# Nanobody substitutions against a DUF600 family protein

Target, a DUF600 family protein from Gammaproteobacteria: MRTDQEIYNDIGSVLLSIAPENASKVIMRAELSPENDHCKCEFDYINADTGNTDWFSAGAQANGDLFDFLVELRNYFLDNFKSKEKPFWHGCEVTVDVEALKINIEFKYEN

Starting nanobody: QLQLVESGGGLVQPGGSLRLSCAASGFIFRRHEMAWVRQPHGKGLEYIATIYPIQGSTWYSDSVKGRFTISRDNAKNTLYLQMNSLKPEDTAMYYCAKTRFGVPTPEGIEYKGQGTQVTVSS

Predicted starting complex, target first:
């Protein structure tokens, strides 16, 4: 099993690779089903030219890769935070600063 | 158009050092994972080092870890490989590669340059 940082690197790399050319920031909002069999993913970016937030869609391969990495990341949490209670995250907001090449992930644990 | 042009190969004695460079053009270099791969004569491709766009993270194969250092200069669109403590086993054609998401297989290579030969011999 890979470390969470290695999984973060891959998530960030996918988001950078699909980012609109004029993006200064990319935002993915993901909801991952409890059974790890479905992901609802939405994408926005900050337009460097206008400063506005605009949506975009990823292709099938990028969506599939991101789904697999999010499942891997949640499994990492399960394996490395061995709690008898299971308030594990159901979604996340991933932000990539395209200029600084930095990734941030905010996890969502409640409905 | 996408181009990767390797340079810096040559003949060196065991224990010596070489620095490889790769000039990249035709894509947004700083947004992409890059790797060095090598092919010894008559053998398959071997991934030896990868550098990610996010946070400057790197990966090295066990065969080169501690001896080789991958780096990039995003302002110059250039990838580097510093090779120290060279061994005869390091003799190979070395390729700069634009690669996909940490997949260390031939299918993960999106584009590979023409290569530069490194020969380690007495």
């Amino acid at each position: 099993m890979r470390t969470d940082q290695e999984i973060y690197n891959d998530i960030g790399s996918v988001l950078l690779s699909i980012a609109p050319e004029n993006a200064s920031k990319v935002i993915m909002r993901a909801e991952l089903s409890p059974e790890n069999d479905h992901c609802k993913c939405e994408f926005d970016y900050i337009n460097a030219d206008t400063g506005n937030t605009d949506w975009f869609s990823a292709g099938a391969q990028a969506n599939g890769d991101l789904f697999d990495f999010l499942v891997e990341l949640r499994n990492y949490f399960l394996d490395n935070f061995k709690s008898k209670e299971k308030p594990f995250w159901h979604g996340c907001e991933v932000t990539v600063d395209v200029e600084a090449l930095k990734i941030n992930i905010e996890f969502k644990y409640e409905n | 158009q996408l181009q990767l042009v390797e340079s810096g190969g040559g003949l060196v004695q065991p224990g010596g050092s070489l620095r490889l460079s790769c000039a990249a053009s035709g894509f947004i270099f700083r947004r992409h994972e890059m790797a060095w791969v090598r092919q010894p004569h008559g053998k398959g491709l071997e991934y030896i080092a990868t550098i990610y766009p996010i946070q400057g993270s790197t990966w090295y194969s066990d065969s080169v870890k501690g001896r080789f250092t991958i780096s990039r200069d995003n302002a110059k669109n250039t990838l580097y490989l510093q090779m120290n403590s060279l061994k005869p086993e390091d003799t190979a054609m070395y390729y700069c590669a634009k690669t996909r998401f940490g997949v260390p297989t031939p299918e993960g290579i999106e584009y590979k340059g023409q290569g530069t030969q490194v020969t380690v011999s007495s």

The site centres on the target helix carrying N9, D10, G12, S13, L16 and S17. Nanobody residues H32, Y52, P53 and F101 rest against this helix, while I54 reaches between it and the target strand bearing L101 and I103. Around them, nanobody R30 and R31 hydrogen-bond to the backbone of target loops, and R100 pairs with target D65.

Nothing here is measured at the bench: all structures and outcomes are computational predictions. Numbering is sequential along each chain and follows no antibody scheme. Each mutant is built on and compared with the reference, the best design so far.

## R30F+P53Y

R30F+P53Y underperforms the starting design by a wide margin in silico. Originally, R30 hydrogen-bonds to the target's V98 backbone and P53 sits against target S13 and L16. The mutant has no reliable placement. Phenylalanine cannot donate that bond and tyrosine may crowd the helix, but their effects are not separated.

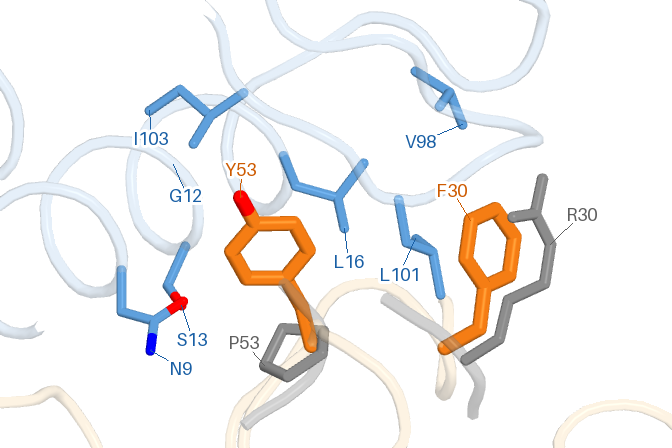
R30F+P53Y near target S13, L16 and V98, with old side chains gray, new ones orange and target residues blue. Here and below, any dashes link polar atoms that lie close in one sampled model; the discussion ignores those that don't recur across predictions.

## R31L+P53Y+F101L

In silico, R31L+P53Y+F101L falls far below the reference. R31 normally hydrogen-bonds to the backbone of target A19, P20 and E21, which a leucine side chain cannot do. The helix packing of P53 and F101 may suffer too, though the modelled complex is too uncertain to tell.

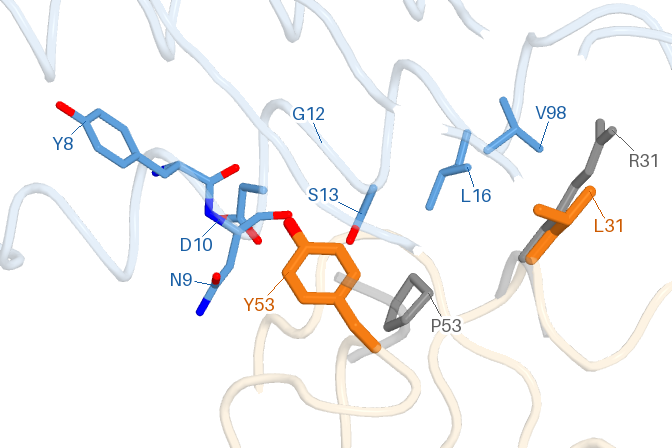
R31L+P53Y overlaid on the reference pose, near target S13, L16 and V98.

## I54N

I54N alone heavily underperforms in silico. Isoleucine lies against target G12, L16, L101 and I103, and with asparagine no dependable pose emerges. A polar amide probably pays to shed water in this nonpolar patch and gains little in return.

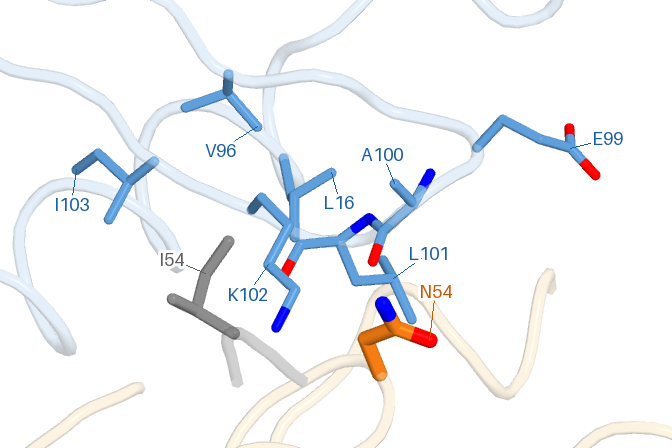
I54N overlaid on the reference pose, near target L16, L101 and I103.

## Y52N

Y52N outperforms the reference in silico. Tyrosine only leans on target N9, whereas asparagine keeps that contact and hydrogen-bonds to target D10 and S13. Nanobody I54 also gains contact with N9, while Q55 loses its backbone bond to target L101. A compact amide seems to suit this polar stretch of helix. Y52N is carried forward.

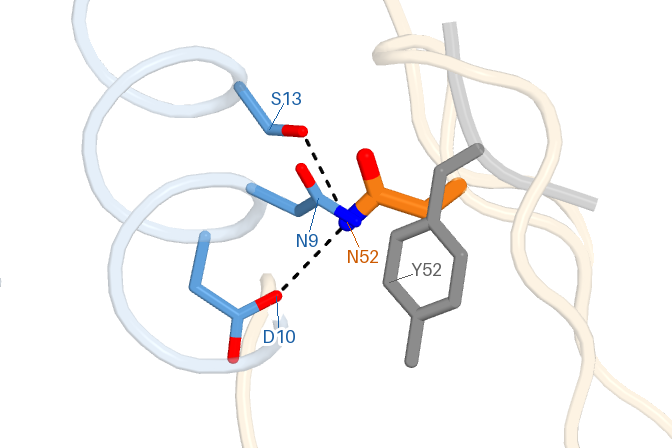
Y52N beside target N9, D10 and S13.

## P53L+I54H+G102Y

The computed result for P53L+I54H+G102Y is far poorer than the reference, and its pose is unreliable. Histidine brings polarity to the patch that I54 covers, leucine enlarges position 53, and tyrosine adds bulk where G102 grazes target D10 and F69. Any of these could contribute.

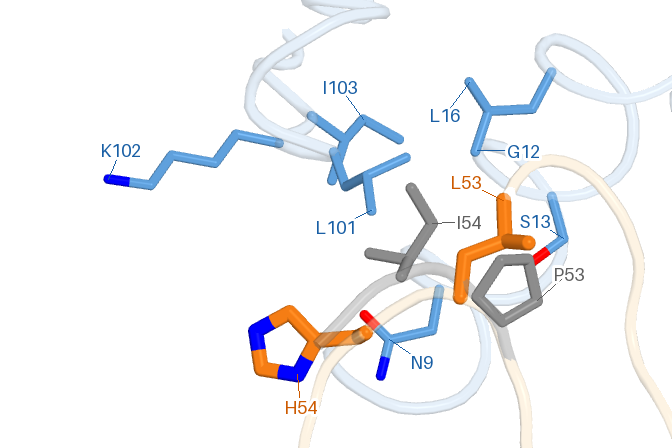
P53L+I54H overlaid on the reference pose, near target S13, L16 and L101.

## I28F+R100S+G102D

I28F+R100S+G102D also underperforms severely in silico, leaving no interpretable interface. In the reference, I28 touches target E21, and R100 lies along target Q61 and pairs with D65. Removing that positive charge while adding a carboxylate near target D10 plausibly clashes with an acidic surface.

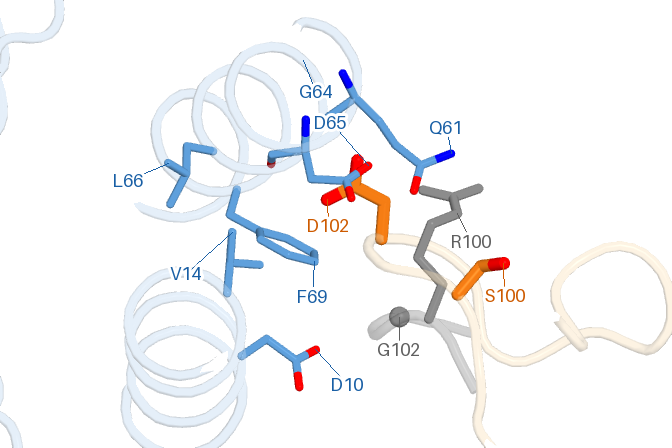
R100S+G102D overlaid on the reference pose, near target D10, Q61, D65 and F69.

## Q55D+F101A+E107D

With Q55D+F101A+E107D, the nanobody outperforms the reference in silico. Q55 hardly reaches target L101, but D55 forms a salt bridge with target K102. F101 covers target S13, V14, S17 and F69, whereas A101 settles against D10, so the ring appears dispensable here. Position 107 makes no lasting contact with either side chain.

Nanobody N52 trades its bond to target S13 for one to the N9 backbone, and R100 gains a hydrogen bond to target Q61. No single substitution can be credited, and all three enter the reference.

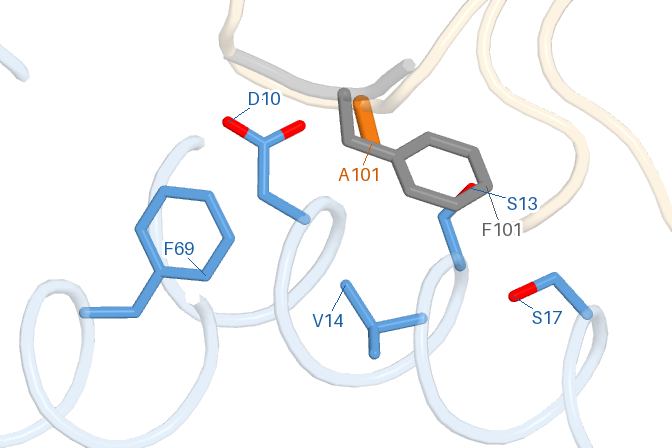
F101A beside target D10, S13, V14, S17 and F69.

## H32Y+N52Y+A101G

H32Y+N52Y+A101G trails the reference by a long way in silico. Y32 adds a hydrogen bond to the target's S17 backbone, and new backbone bonds appear elsewhere. However, Y52 gives up the bonds to target N9 and D10, and G101 only brushes D10. The loss at 52 is a likely contributor, given the earlier Y52N result.

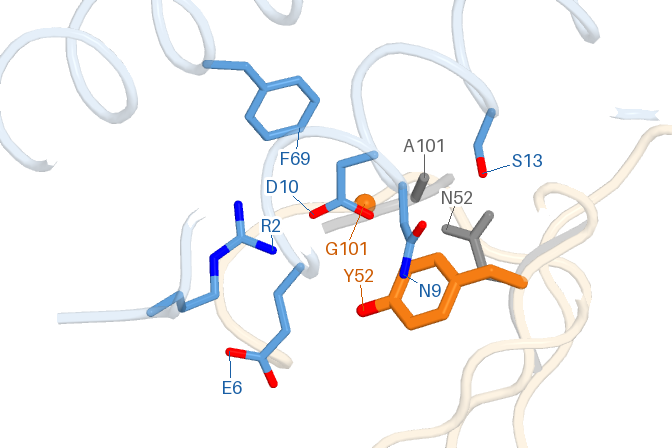
N52Y+A101G beside target N9, D10, S13 and F69.

## I54Q

I54Q sharply underperforms in silico. Isoleucine's contacts with target N9, G12, L16 and L101 give way to an uncertain pose. Glutamine is longer than asparagine yet fares similarly, suggesting that polarity matters more than reach.

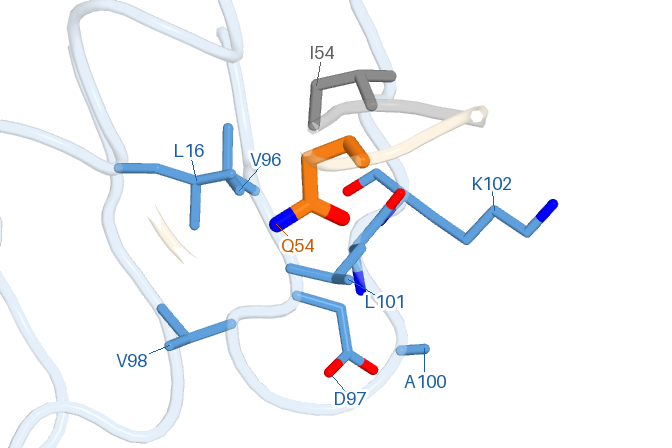
I54Q overlaid on the reference pose, near target L16, V96 and L101.

## R30K+N52D+R100L

A large computed drop follows R30K+N52D+R100L. K30 loses the bond to target V98, and L100 leaves target Q61 and D65 unengaged. D52 has nearly the shape of asparagine, but replaces a hydrogen-bond donor with a negative charge beside target D10. Repulsion probably compounds the lost arginine contacts.

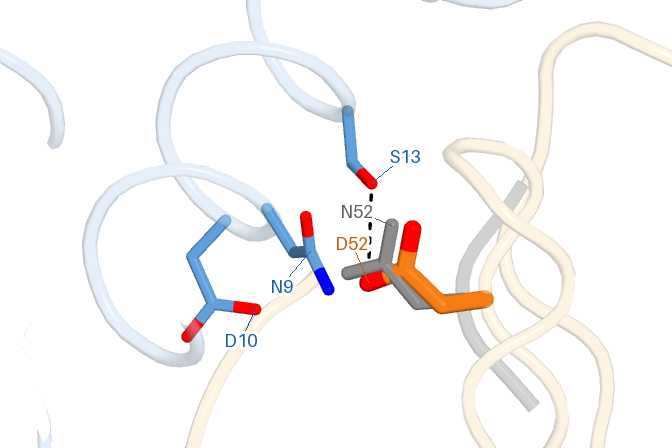
N52D beside target N9, D10 and S13.

## H32Q+I54Y

H32Q+I54Y greatly underperforms the reference in silico. Q32 scarcely meets target S17. Y54 hydrogen-bonds to the target's G12 backbone and still touches L101, but no longer L16 or N9. Nanobody R30 and N52 also lose their bonds to the target backbone, so the larger ring may be displacing its neighbours.

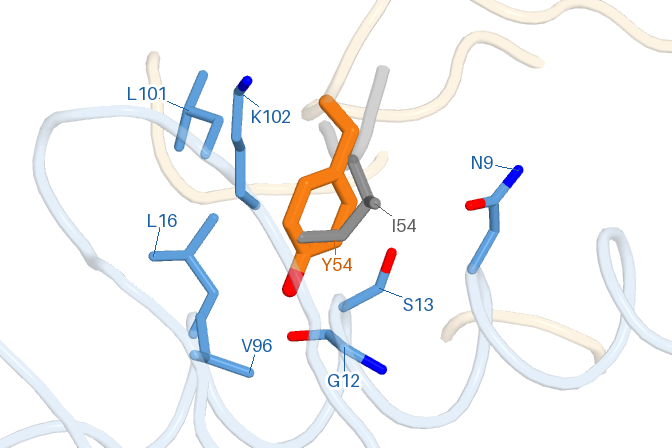
I54Y among target N9, G12, L16 and L101.

## P53L+G102V

In silico, P53L+G102V lands far behind the reference. Leucine keeps proline's contacts with target S13 and L16, while V102 finds no stable partner. Nanobody E33 gains a bond to S13, but N52 loses its hold on target N9 and D10. The added bulk may shift the binder along the helix.

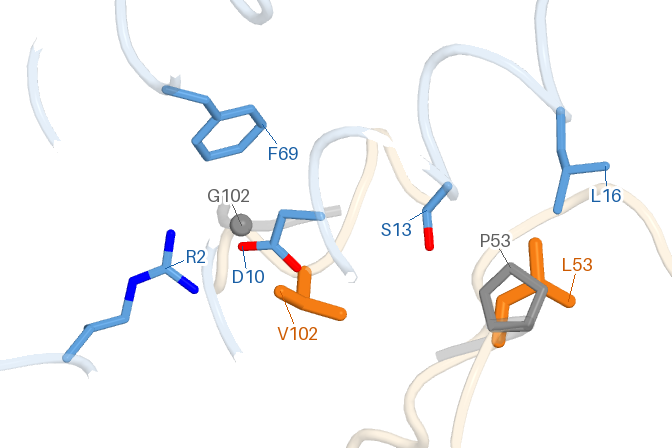
P53L+G102V near target D10, S13, L16 and F69.

## R31I+N52S+A101W

R31I+N52S+A101W underperforms drastically in silico and cannot be placed with confidence. Isoleucine cannot reproduce R31's bonds to the target loop, serine may be too short to replace N52, and tryptophan is much larger than the alanine against target D10. Their individual costs remain unknown.

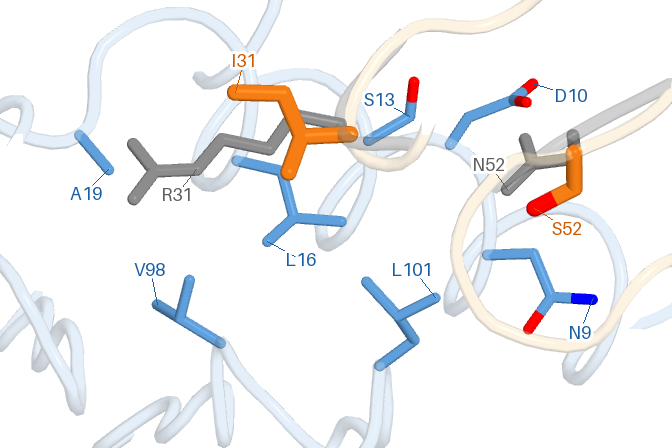
R31I+N52S overlaid on the reference pose, near target N9, D10, L16 and A19.

## R30F+R31I+E33L

The reference far outperforms R30F+R31I+E33L in silico. E33L removes a negative charge near target D10, which might help alone. Both arginines that bond to the target's loop backbones disappear with it, however, and no credible pose remains.

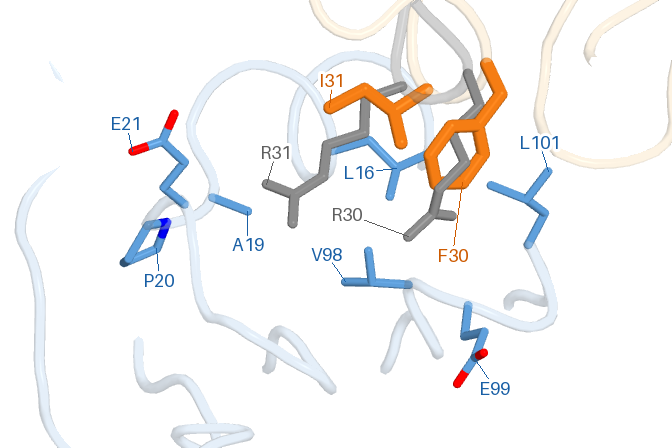
R30F+R31I near target A19, P20, E21 and V98.

## R30Y+G102A

R30Y+G102A underperforms in silico. Y30 rests on target L101 in place of arginine's bond to V98. A102 gains packing against target D10 and F69, and nanobody A101 also reaches F69. The extra packing may not repay the lost hydrogen bond, although losing glycine's flexibility could also matter.

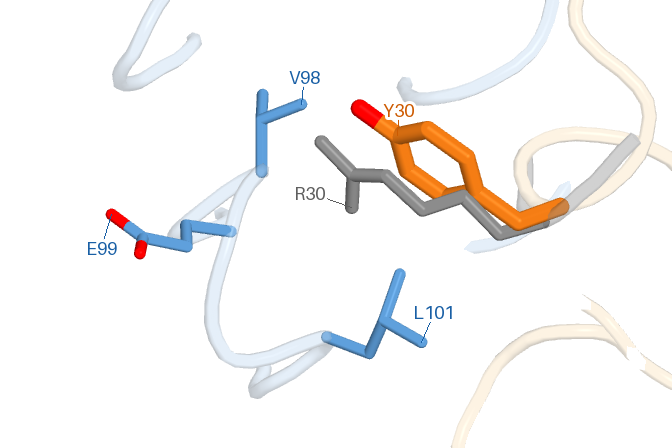
R30Y beside target V98, E99 and L101.

## D55Q+V103R

D55Q+V103R outperforms the reference in silico and replaces it. Restoring Q55 removes the salt bridge to target K102. Where V103 has no persistent contact, R103 forms salt bridges with target D65 and D68. Nanobody R30 also gains a bond to the target's E99 backbone and contact with L101. The new charge pairing is the likeliest explanation, though V103R is not tested alone.

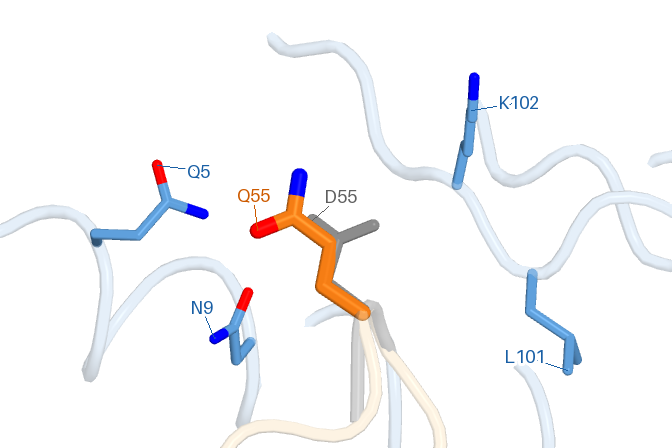
D55Q near target Q5, N9, L101 and K102.

## Y52N+F101A+V103R+E107D

The best design overall carries these four net substitutions. It far outperforms the start in silico, and its interface is predicted with confidence.

Final nanobody: QLQLVESGGGLVQPGGSLRLSCAASGFIFRRHEMAWVRQPHGKGLEYIATINPIQGSTWYSDSVKGRFTISRDNAKNTLYLQMNSLKPEDTAMYYCAKTRAGRPTPDGIEYKGQGTQVTVSS

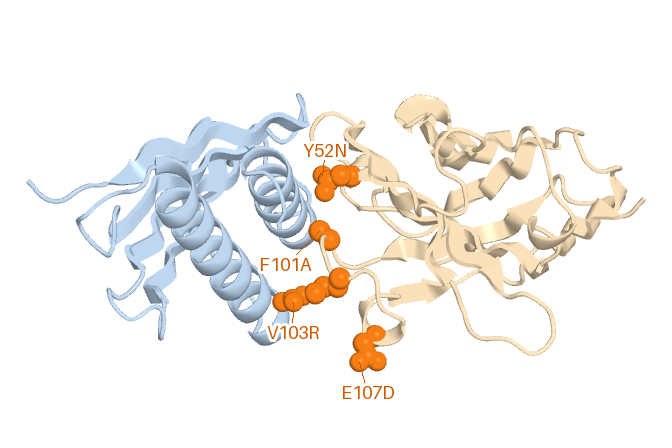
The whole final complex, with the target pale blue, the nanobody pale orange and side chains that differ from the start as orange spheres.

## What the target wants from a binder

The predictions favor a nonpolar centre surrounded by hydrogen-bond donors and positive charge. At the centre, nanobody I54 covers target G12, L16 and L101, with compact P53 alongside. Position 52 does best as a small neutral amide that bonds to target N9 and D10. Positions 52 and 54 have the firmest evidence, because single substitutions isolate them.

At the edges, the favored designs keep R30 and R31 for the target's loop backbones, and the best places R100 and R103 against the acidic helix bearing D65 and D68. Alanine suffices at nanobody position 101, and the salt bridge from 55 appears optional. These readings all rest on combined substitutions.

The predictions argue most directly against polar amides at 54. More tentatively, they disfavor bulky side chains at 52, 53 and 102, rings at 54, added negative charge near target D10, and replacing the interface arginines.